Designing a minibinder for a heme-binding protein from the Terrabacteria group

Target sequence: MQSGDRSTILLEEAQAVIQAAMEKAREIGQPMNVAVVDNGRDLKAFARMEDAWLGSINIAVDKAFTSASFLMPTQELAEMTQPGQPLYGLETTNEGRVINFAGGIPLMRGEEVAGAVGVSGGTVDQDQEVAEAGAAAF

Starting binder sequence: DRLERWLALFEKILEYHFKRIKKKGKLTDEREEKLREKFMKKAYKVFKRFADSYGGPDGDDYFDDDELFDAMRDIIKEFIEELKQ

In silico complex, binder last:
Amino acid sequence: MQSGDRSTILLEEAQAVIQAAMEKAREIGQPMNVAVVDNGRDLKAFARMEDAWLGSINIAVDKAFTSASFLMPTQELAEMTQPGQPLYGLETTNEGRVINFAGGIPLMRGEEVAGAVGVSGGTVDQDQEVAEAGAAAF
Amino acid sequence: DRLERWLALFEKILEYHFKRIKKKGKLTDEREEKLREKFMKKAYKVFKRFADSYGGPDGDDYFDDDELFDAMRDIIKEFIEELKQ
Repeated sequence: MQSGDRSTILLEEAQAVIQAAMEKAREIGQPMNVAVVDNGRDLKAFARMEDAWLGSINIAVDKAFTSASFLMPTQELAEMTQPGQPLYGLETTNEGRVINFAGGIPLMRGEEVAGAVGVSGGTVDQDQEVAEAGAAAF
Repeated sequence: DRLERWLALFEKILEYHFKRIKKKGKLTDEREEKLREKFMKKAYKVFKRFADSYGGPDGDDYFDDDELFDAMRDIIKEFIEELKQ
């Protein structure tokens, strides 16, 4: 753990975020992959729900990574990364791990980013809804 | 321009945090503009130094450099601490 890491998410907190996200995923009927990273962008916890799409495992992790890296939700990048926009091509940075669509949300302790949650397995709107439910438990 | 792209990303991050604080009723437009000007100037100086240090045309257009990325995050952390005041 980093020095001065009192703000970073604890394992029990990450598990609570994942449980809340999975509960929302069950309510909407869409199995998900849910990842939580700490404020250093390292994976803290992960859950794959039964029948969740295996192809989105790394996407969930990378949504969390992206949100923690840039200290904002991944959906904030969508418009600015379109062709002709200032951040076009951003997703090629950080070893290609930057995700520029919804489903990644920073986990805030007060005004500080303690980590991030990433969700993938459904539509981007479903992913965002599940991520928001997880983030609300933090 | 690499510097311009780095500053665009940095400003987007500031906007997100400003929006959060404004929804809580804790930030006037005047204070927001003052903070934006201060931290955009600070970011420019730091990012310009990195851009000059790379020297050549073969540099990446985006935050691929761990040192540059850490510098950006340090500025944002300072911004967040000042925003809390």

All structures and outcomes here are predicted by a model, and none has been measured.

Design 1. What do Y62H and F69M do to the starting binder, our initial reference? Binder loop residue Y62 lies against target L87 to L90 and T93, and F69, in helix 3, against target R41, S69 and F70. Result: Predicted binding is essentially unchanged, and the reference stays. H62 makes no steady contact and M69 keeps only target F70. The contacts do not explain why these losses cost so little.

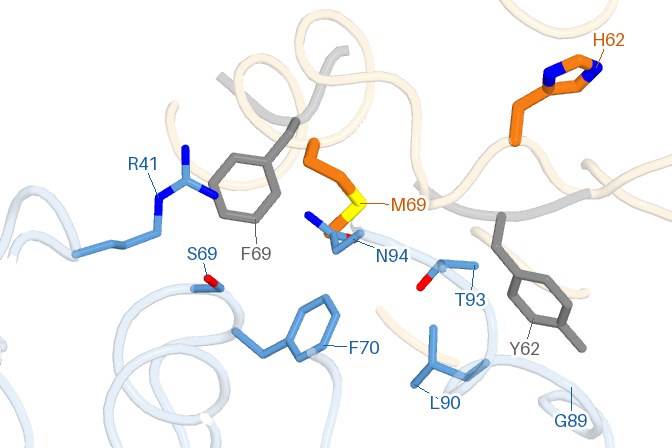
F69M and Y62H near target R41, F70, L90 and T93, with old side chains gray, new ones orange and target residues blue. Only one of the repeated predictions is pictured each time, with dashes for its possible hydrogen bonds; the text goes by what most predictions agree on, which may be fewer bonds.

Design 2. How does the binder respond to A8Y, I13W and F69Q? In helix 1, A8 grazes target M80, P86 and L87, and I13 rests on target F70 and M72. Binder F69 covers target R41, S69 and F70. Result: Computed binding goes down, so the reference stands. Y8 packs more fully, W13 shifts to target L71 and M72, and Q69 trades its packing for a hydrogen bond to the target S69 backbone. Poorer coverage of target F70 could contribute.

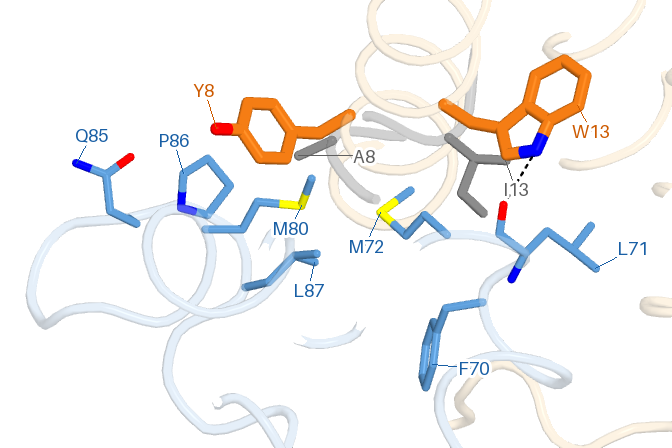
I13W and A8Y beside target F70, L71, M72, M80 and L87.

Design 3. What follows from Y16W alone? Binder Y16, in helix 1, sits against target M72, P73, E76 and P106. Result: The replacement is predicted to improve binding, and this design becomes the reference. W16 keeps those neighbors and also reaches target M108. The larger ring probably buries more of this methionine- and proline-rich surface.

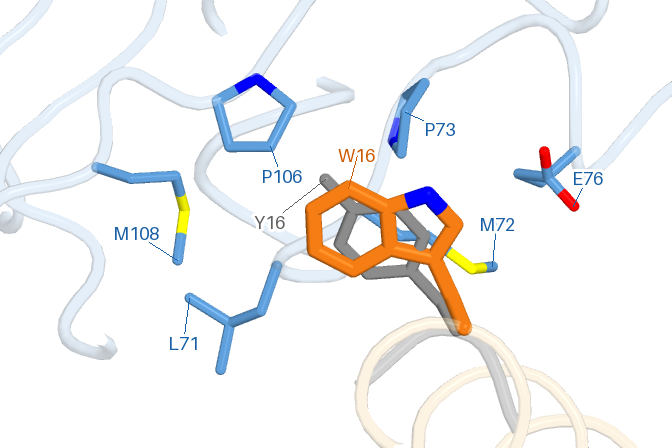
Y16W among target M72, P73, E76, P106 and M108.

Design 4. What happens with D1S and K12L? Binder D1, at the chain's tip, has no steady target contact. K12, in helix 1, lies along target M72, E76 and M80 and forms a salt bridge with E76. Result: The modelled interaction gets stronger, and both replacements enter the reference. S1 stays clear of the target, while L12 packs on target M72. Compact hydrophobic packing may be worth more here than the lost salt bridge, though S1 could also contribute.

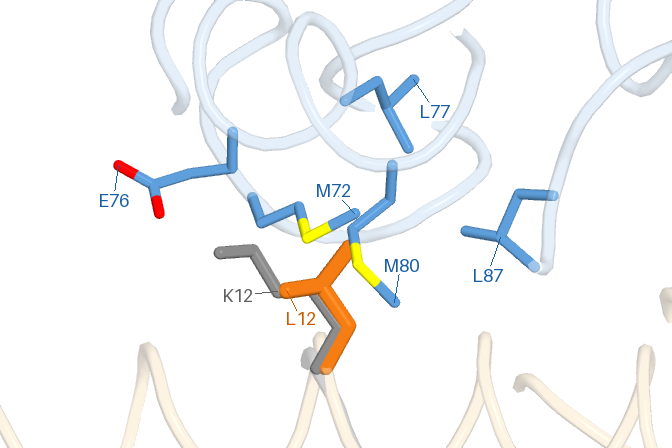
K12L near target M72, E76 and M80.

Design 5. Does D64S make a difference? Binder loop residue D64 touches target T93 and hydrogen-bonds to the backbone of target N94. Result: It is predicted to be deleterious and is not kept. S64 has no steady contact, and binder R5 loses its hydrogen bond to target Y88. In this reference, aspartate seems to help seat the loop.

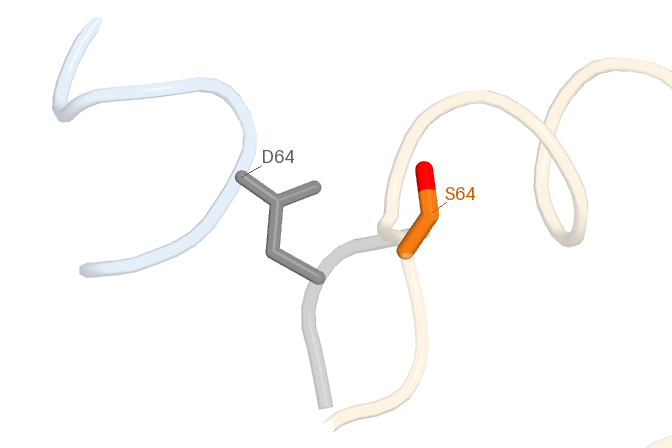
D64S, with the old binder laid onto the new pose and no target residue close enough to draw.

Design 6. What is the effect of L12W, W16F and Y62V? Binder L12 rests on target M72, W16 spans target M72, P73, E76, P106 and M108, and Y62 contacts target L87, G89, L90 and T93. Result: Predicted binding is greatly reduced, and the reference is retained. W12 adds target M80 and a hydrogen bond to the E76 backbone, but F16 no longer reaches target P106 or M108, and V62 loses steady contact. Shrinking the ring at 16 is a plausible cause, given design 3, but is not isolated.

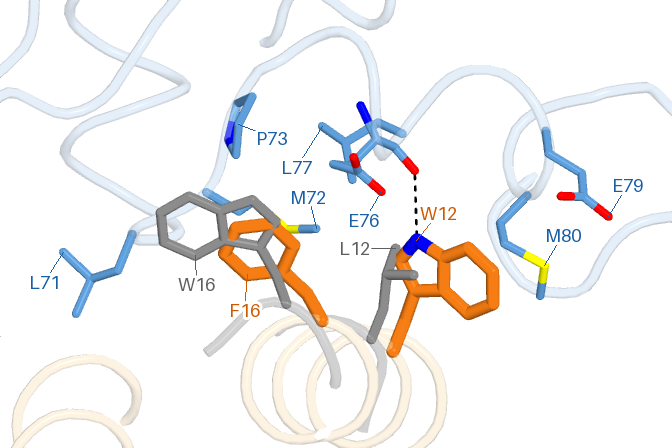
W16F and L12W beside target M72, P73, E76 and M80.

Design 7. How do Y62Q and R73Q fare? Binder Y62 lies on the target loop around L90. R73, in helix 3, hydrogen-bonds to the backbone of target N39, A68 and S69, close to the like charge of target R41. Result: Computed binding drops sharply, and neither is adopted. Q62 has no steady contact, Q73 only brushes the target, and binder D64 lets go of target T93 and N94. Loosening both the loop and helix 3 may be responsible.

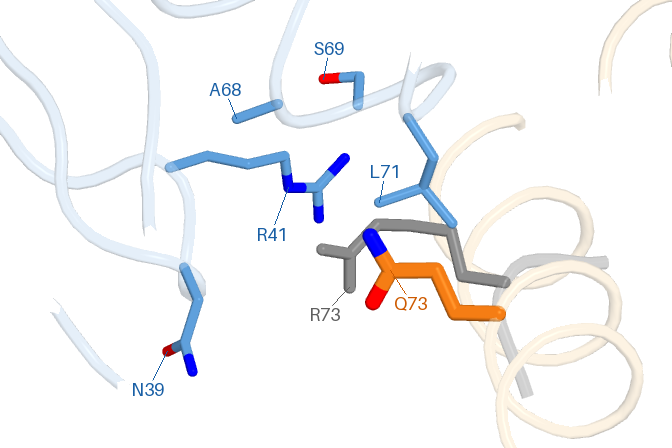
R73Q near target N39, R41, A68 and S69.

Design 8. What comes of W6Y, A8S and I13S, all in helix 1? Binder W6 has no steady contact, A8 skims target P86 and L87, and I13 packs against target F70 and M72. Result: Predicted binding is improved, making this the reference. Y6 and S8 touch the target only lightly, whereas S13 hydrogen-bonds to the backbone of target F70 and L71. Binder D65 takes over from D64 at target N94. A small hydroxyl may suit this exposed backbone, although the replacements share the credit.

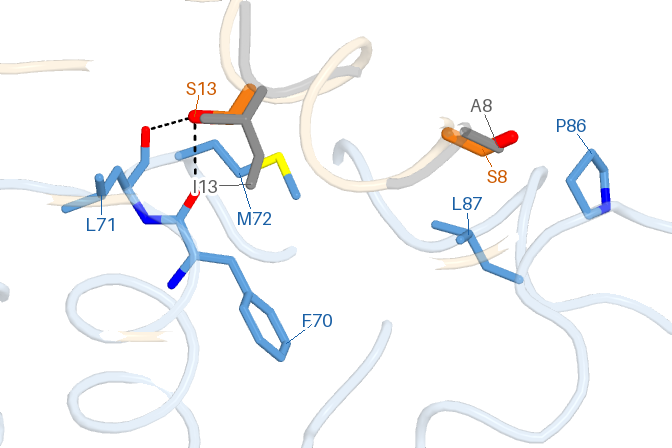
I13S and A8S near target F70, L71, M72, P86 and L87.

Design 9. What does S13N do on its own? Binder S13 hydrogen-bonds to the backbone of target F70 and L71. Result: The modelled interaction gets much weaker, so serine stays. N13 keeps those bonds and adds packing on target M72, but binder H17 loses its hydrogen bond to the target L71 backbone. The larger amide probably crowds a site where close spacing matters.

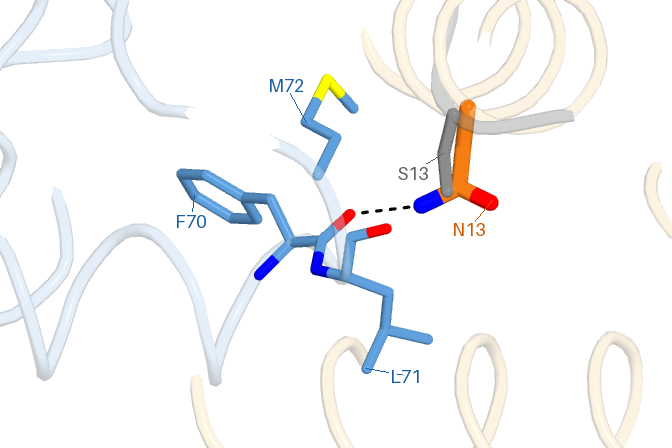
S13N beside target F70, L71 and M72.

Design 10. How do K19R and D66Y affect the interface? Binder K19, in helix 1, hardly reaches target E76, while D66, in helix 3, forms a salt bridge with target R41. Result: The pair is predicted to impair binding severely and is discarded. R19 gains a salt bridge with target E76, and Y66 merely grazes target R41, F65 and N94. Losing the acid at 66 may matter, even though binder D70 now pairs with target R41.

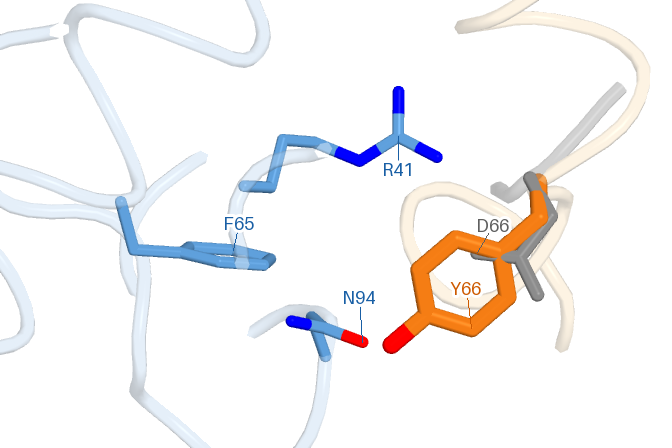
D66Y near target R41, F65 and N94.

Design 11. What about the conservative set R5K, K24R and I76L? In helix 1, R5 packs on target L87 and K24 pairs with target E111. In helix 3, I76 rests on target L71. Result: The set is predicted to be roughly neutral, and the reference stays. Each new residue keeps its partner, and K5 adds a hydrogen bond to the target Y88 backbone. Similar chemistry appears to do a similar job.

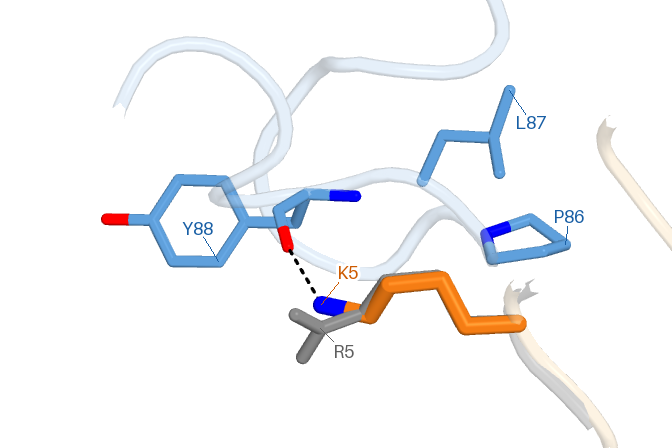
R5K beside target P86, L87 and Y88.

Design 12. What happens when R73Q comes with K84L? Binder R73 hydrogen-bonds to the target N39 backbone, and K84, at the end of helix 3, forms a salt bridge with target E112. Result: Computed binding falls steeply, leaving the reference in place. Q73 keeps the hydrogen bond and adds packing on target L71. L84 lies against target E111, and the salt bridges from binder positions 24 and 84 disappear. Leucine may be a poor match for this acidic loop.

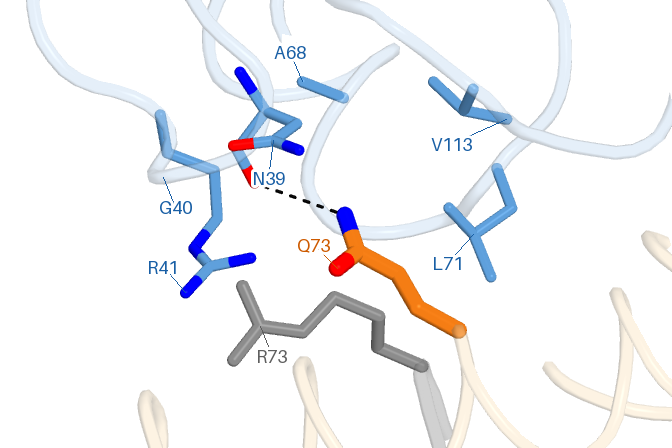
R73Q near target N39, R41, A68 and L71.

Design 13. Does side-chain length matter in D66E and E81D? Both sit in binder helix 3, where D66 pairs with target R41 and E81 lies near the like-charged target E112. Result: Predicted binding is strongly reduced, and both are dropped. The same charge pairings persist, and binder K77 even gains a salt bridge with target E112, so the contacts offer no explanation.

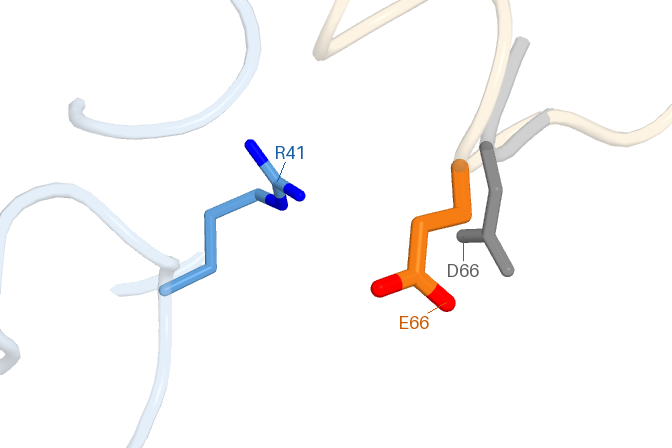
D66E beside target R41.

Design 14. What do L9M and M72K bring? Binder L9, in helix 1, nestles among target F70, L87 and L90, and binder M72, in helix 3, packs on target F70. Result: They are predicted to be highly deleterious, and the reference holds. M9 keeps the same neighbors, but K72 gives up target F70 for a hydrogen bond to the target S69 backbone. Placing a charge by this hydrophobic patch is the likelier cause.

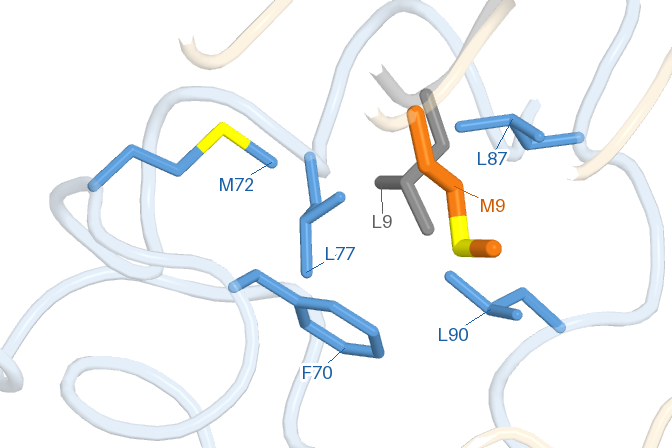
L9M among target F70, M72, L87 and L90.

Design 15. How does R73Q behave alongside R5M? Binder R5 lies on target L87, and R73 hydrogen-bonds to the target N39 backbone. Result: Computed binding goes up, and this becomes the reference. M5 packs on both target L87 and L90, while Q73 preserves the hydrogen bond. Methionine plausibly suits the leucines, and glutamine removes a positive charge near target R41. The losses in designs 7 and 12 may therefore stem from the accompanying replacements.

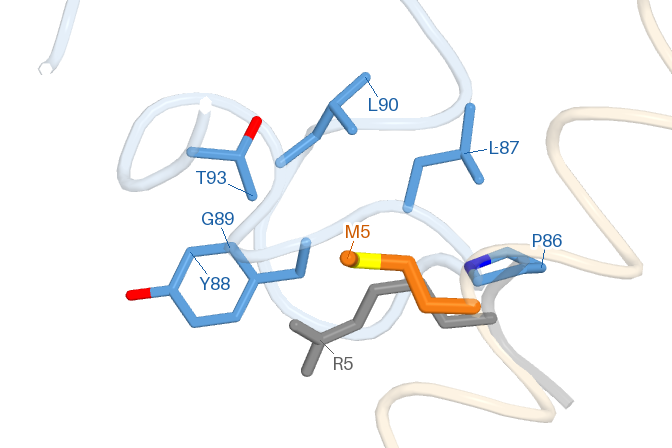
R5M near target L87, Y88 and L90.

Design 16. What is the outcome of F10Y, Y44K and L68S? These binder residues lie in helices 1, 2 and 3 respectively, and none steadily touches the target. Result: The modelled interaction becomes far weaker, and the set is rejected. The new residues make no steady contact either, though binder F69 loses target G40. The contacts explain little, but more polar side chains might disturb the binder's own packing.

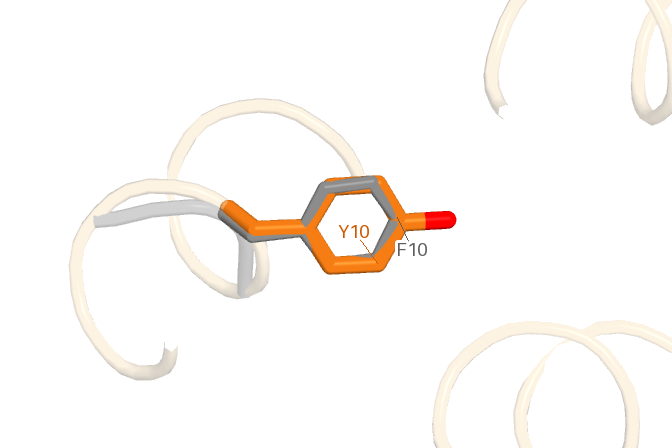
F10Y, with no target residue close enough to draw.

Design 17. What do E67K and K84L change in helix 3? Neither binder residue has a steady target contact in the current reference. Result: Predicted binding is much reduced, so neither is carried forward. K67 stays off the target, L84 lies against target E111, and binder I80 loses target E112. The echo of design 12 casts suspicion on K84L, though it is not tested alone.

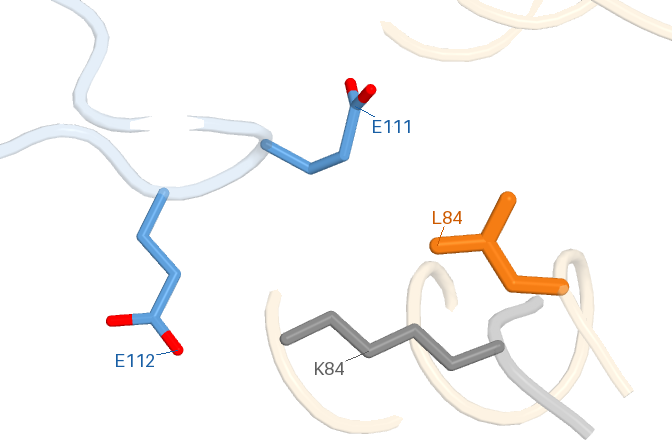
K84L beside target E111 and E112.

Design 18. How does helix 1 respond to Y6N, L12D and R20A? Binder Y6 brushes target L90 and T93, and L12 packs on target M72 and E76. R20 lies on target M108, hydrogen-bonds to the G110 backbone and pairs with E111. Result: These replacements are predicted to impair binding greatly, and the reference stays. The model cannot place this binder confidently, so its contacts are unknown. An acid near target E76 and the loss of the arginine are both plausible causes.

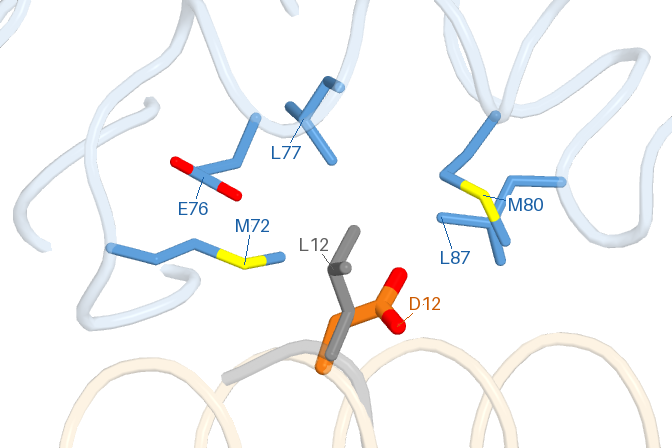
L12D near target M72, E76 and M80.

The best overall is design 15, which carries D1S, R5M, W6Y, A8S, K12L, I13S, Y16W and R73Q. Its interface is confidently modelled, and its predicted binding is far stronger than the starting binder's.

Final binder sequence: SRLEMYLSLFELSLEWHFKRIKKKGKLTDEREEKLREKFMKKAYKVFKRFADSYGGPDGDDYFDDDELFDAMQDIIKEFIEELKQ

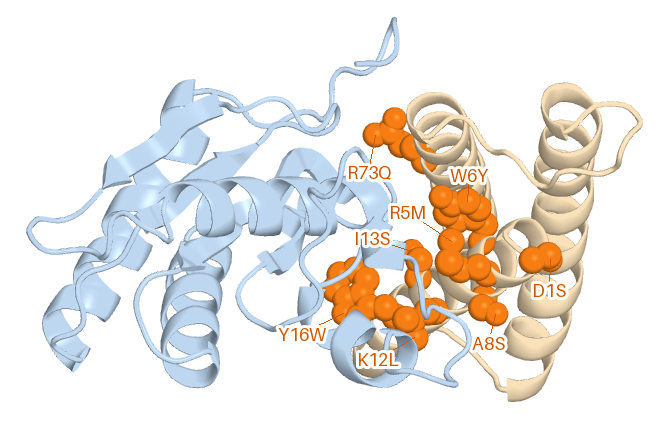
The final complex, with the target pale blue, the binder pale orange and side chains that differ from the start as orange spheres.

The predictions favor a binder whose helices 1 and 3 cover the target's hydrophobic surface. Binder M5 and L9 meet target L87 and L90, L12 meets target M72, and binder M72 and I76 cover target F70 and L71. The clearest single gain is tryptophan at 16, reaching from target M72 to M108. Position 13 favors a small serine that, with binder H17, hydrogen-bonds to the backbone of target F70 and L71.

Around this core, the favored design places basic R20 and K24 by target E111, acidic D66 by target R41, and D65 and Q73 by the backbone of target N94 and N39, respectively. The predictions argue most directly against asparagine at 13 and, in the reference where it is tried, serine at 64. With less certainty, because the replacements come in groups, they disfavor a smaller ring at 16, charge at 72, an acid at 12, leucine at 84, replacing D66, and polar replacements of hydrophobic residues that may support the binder's fold.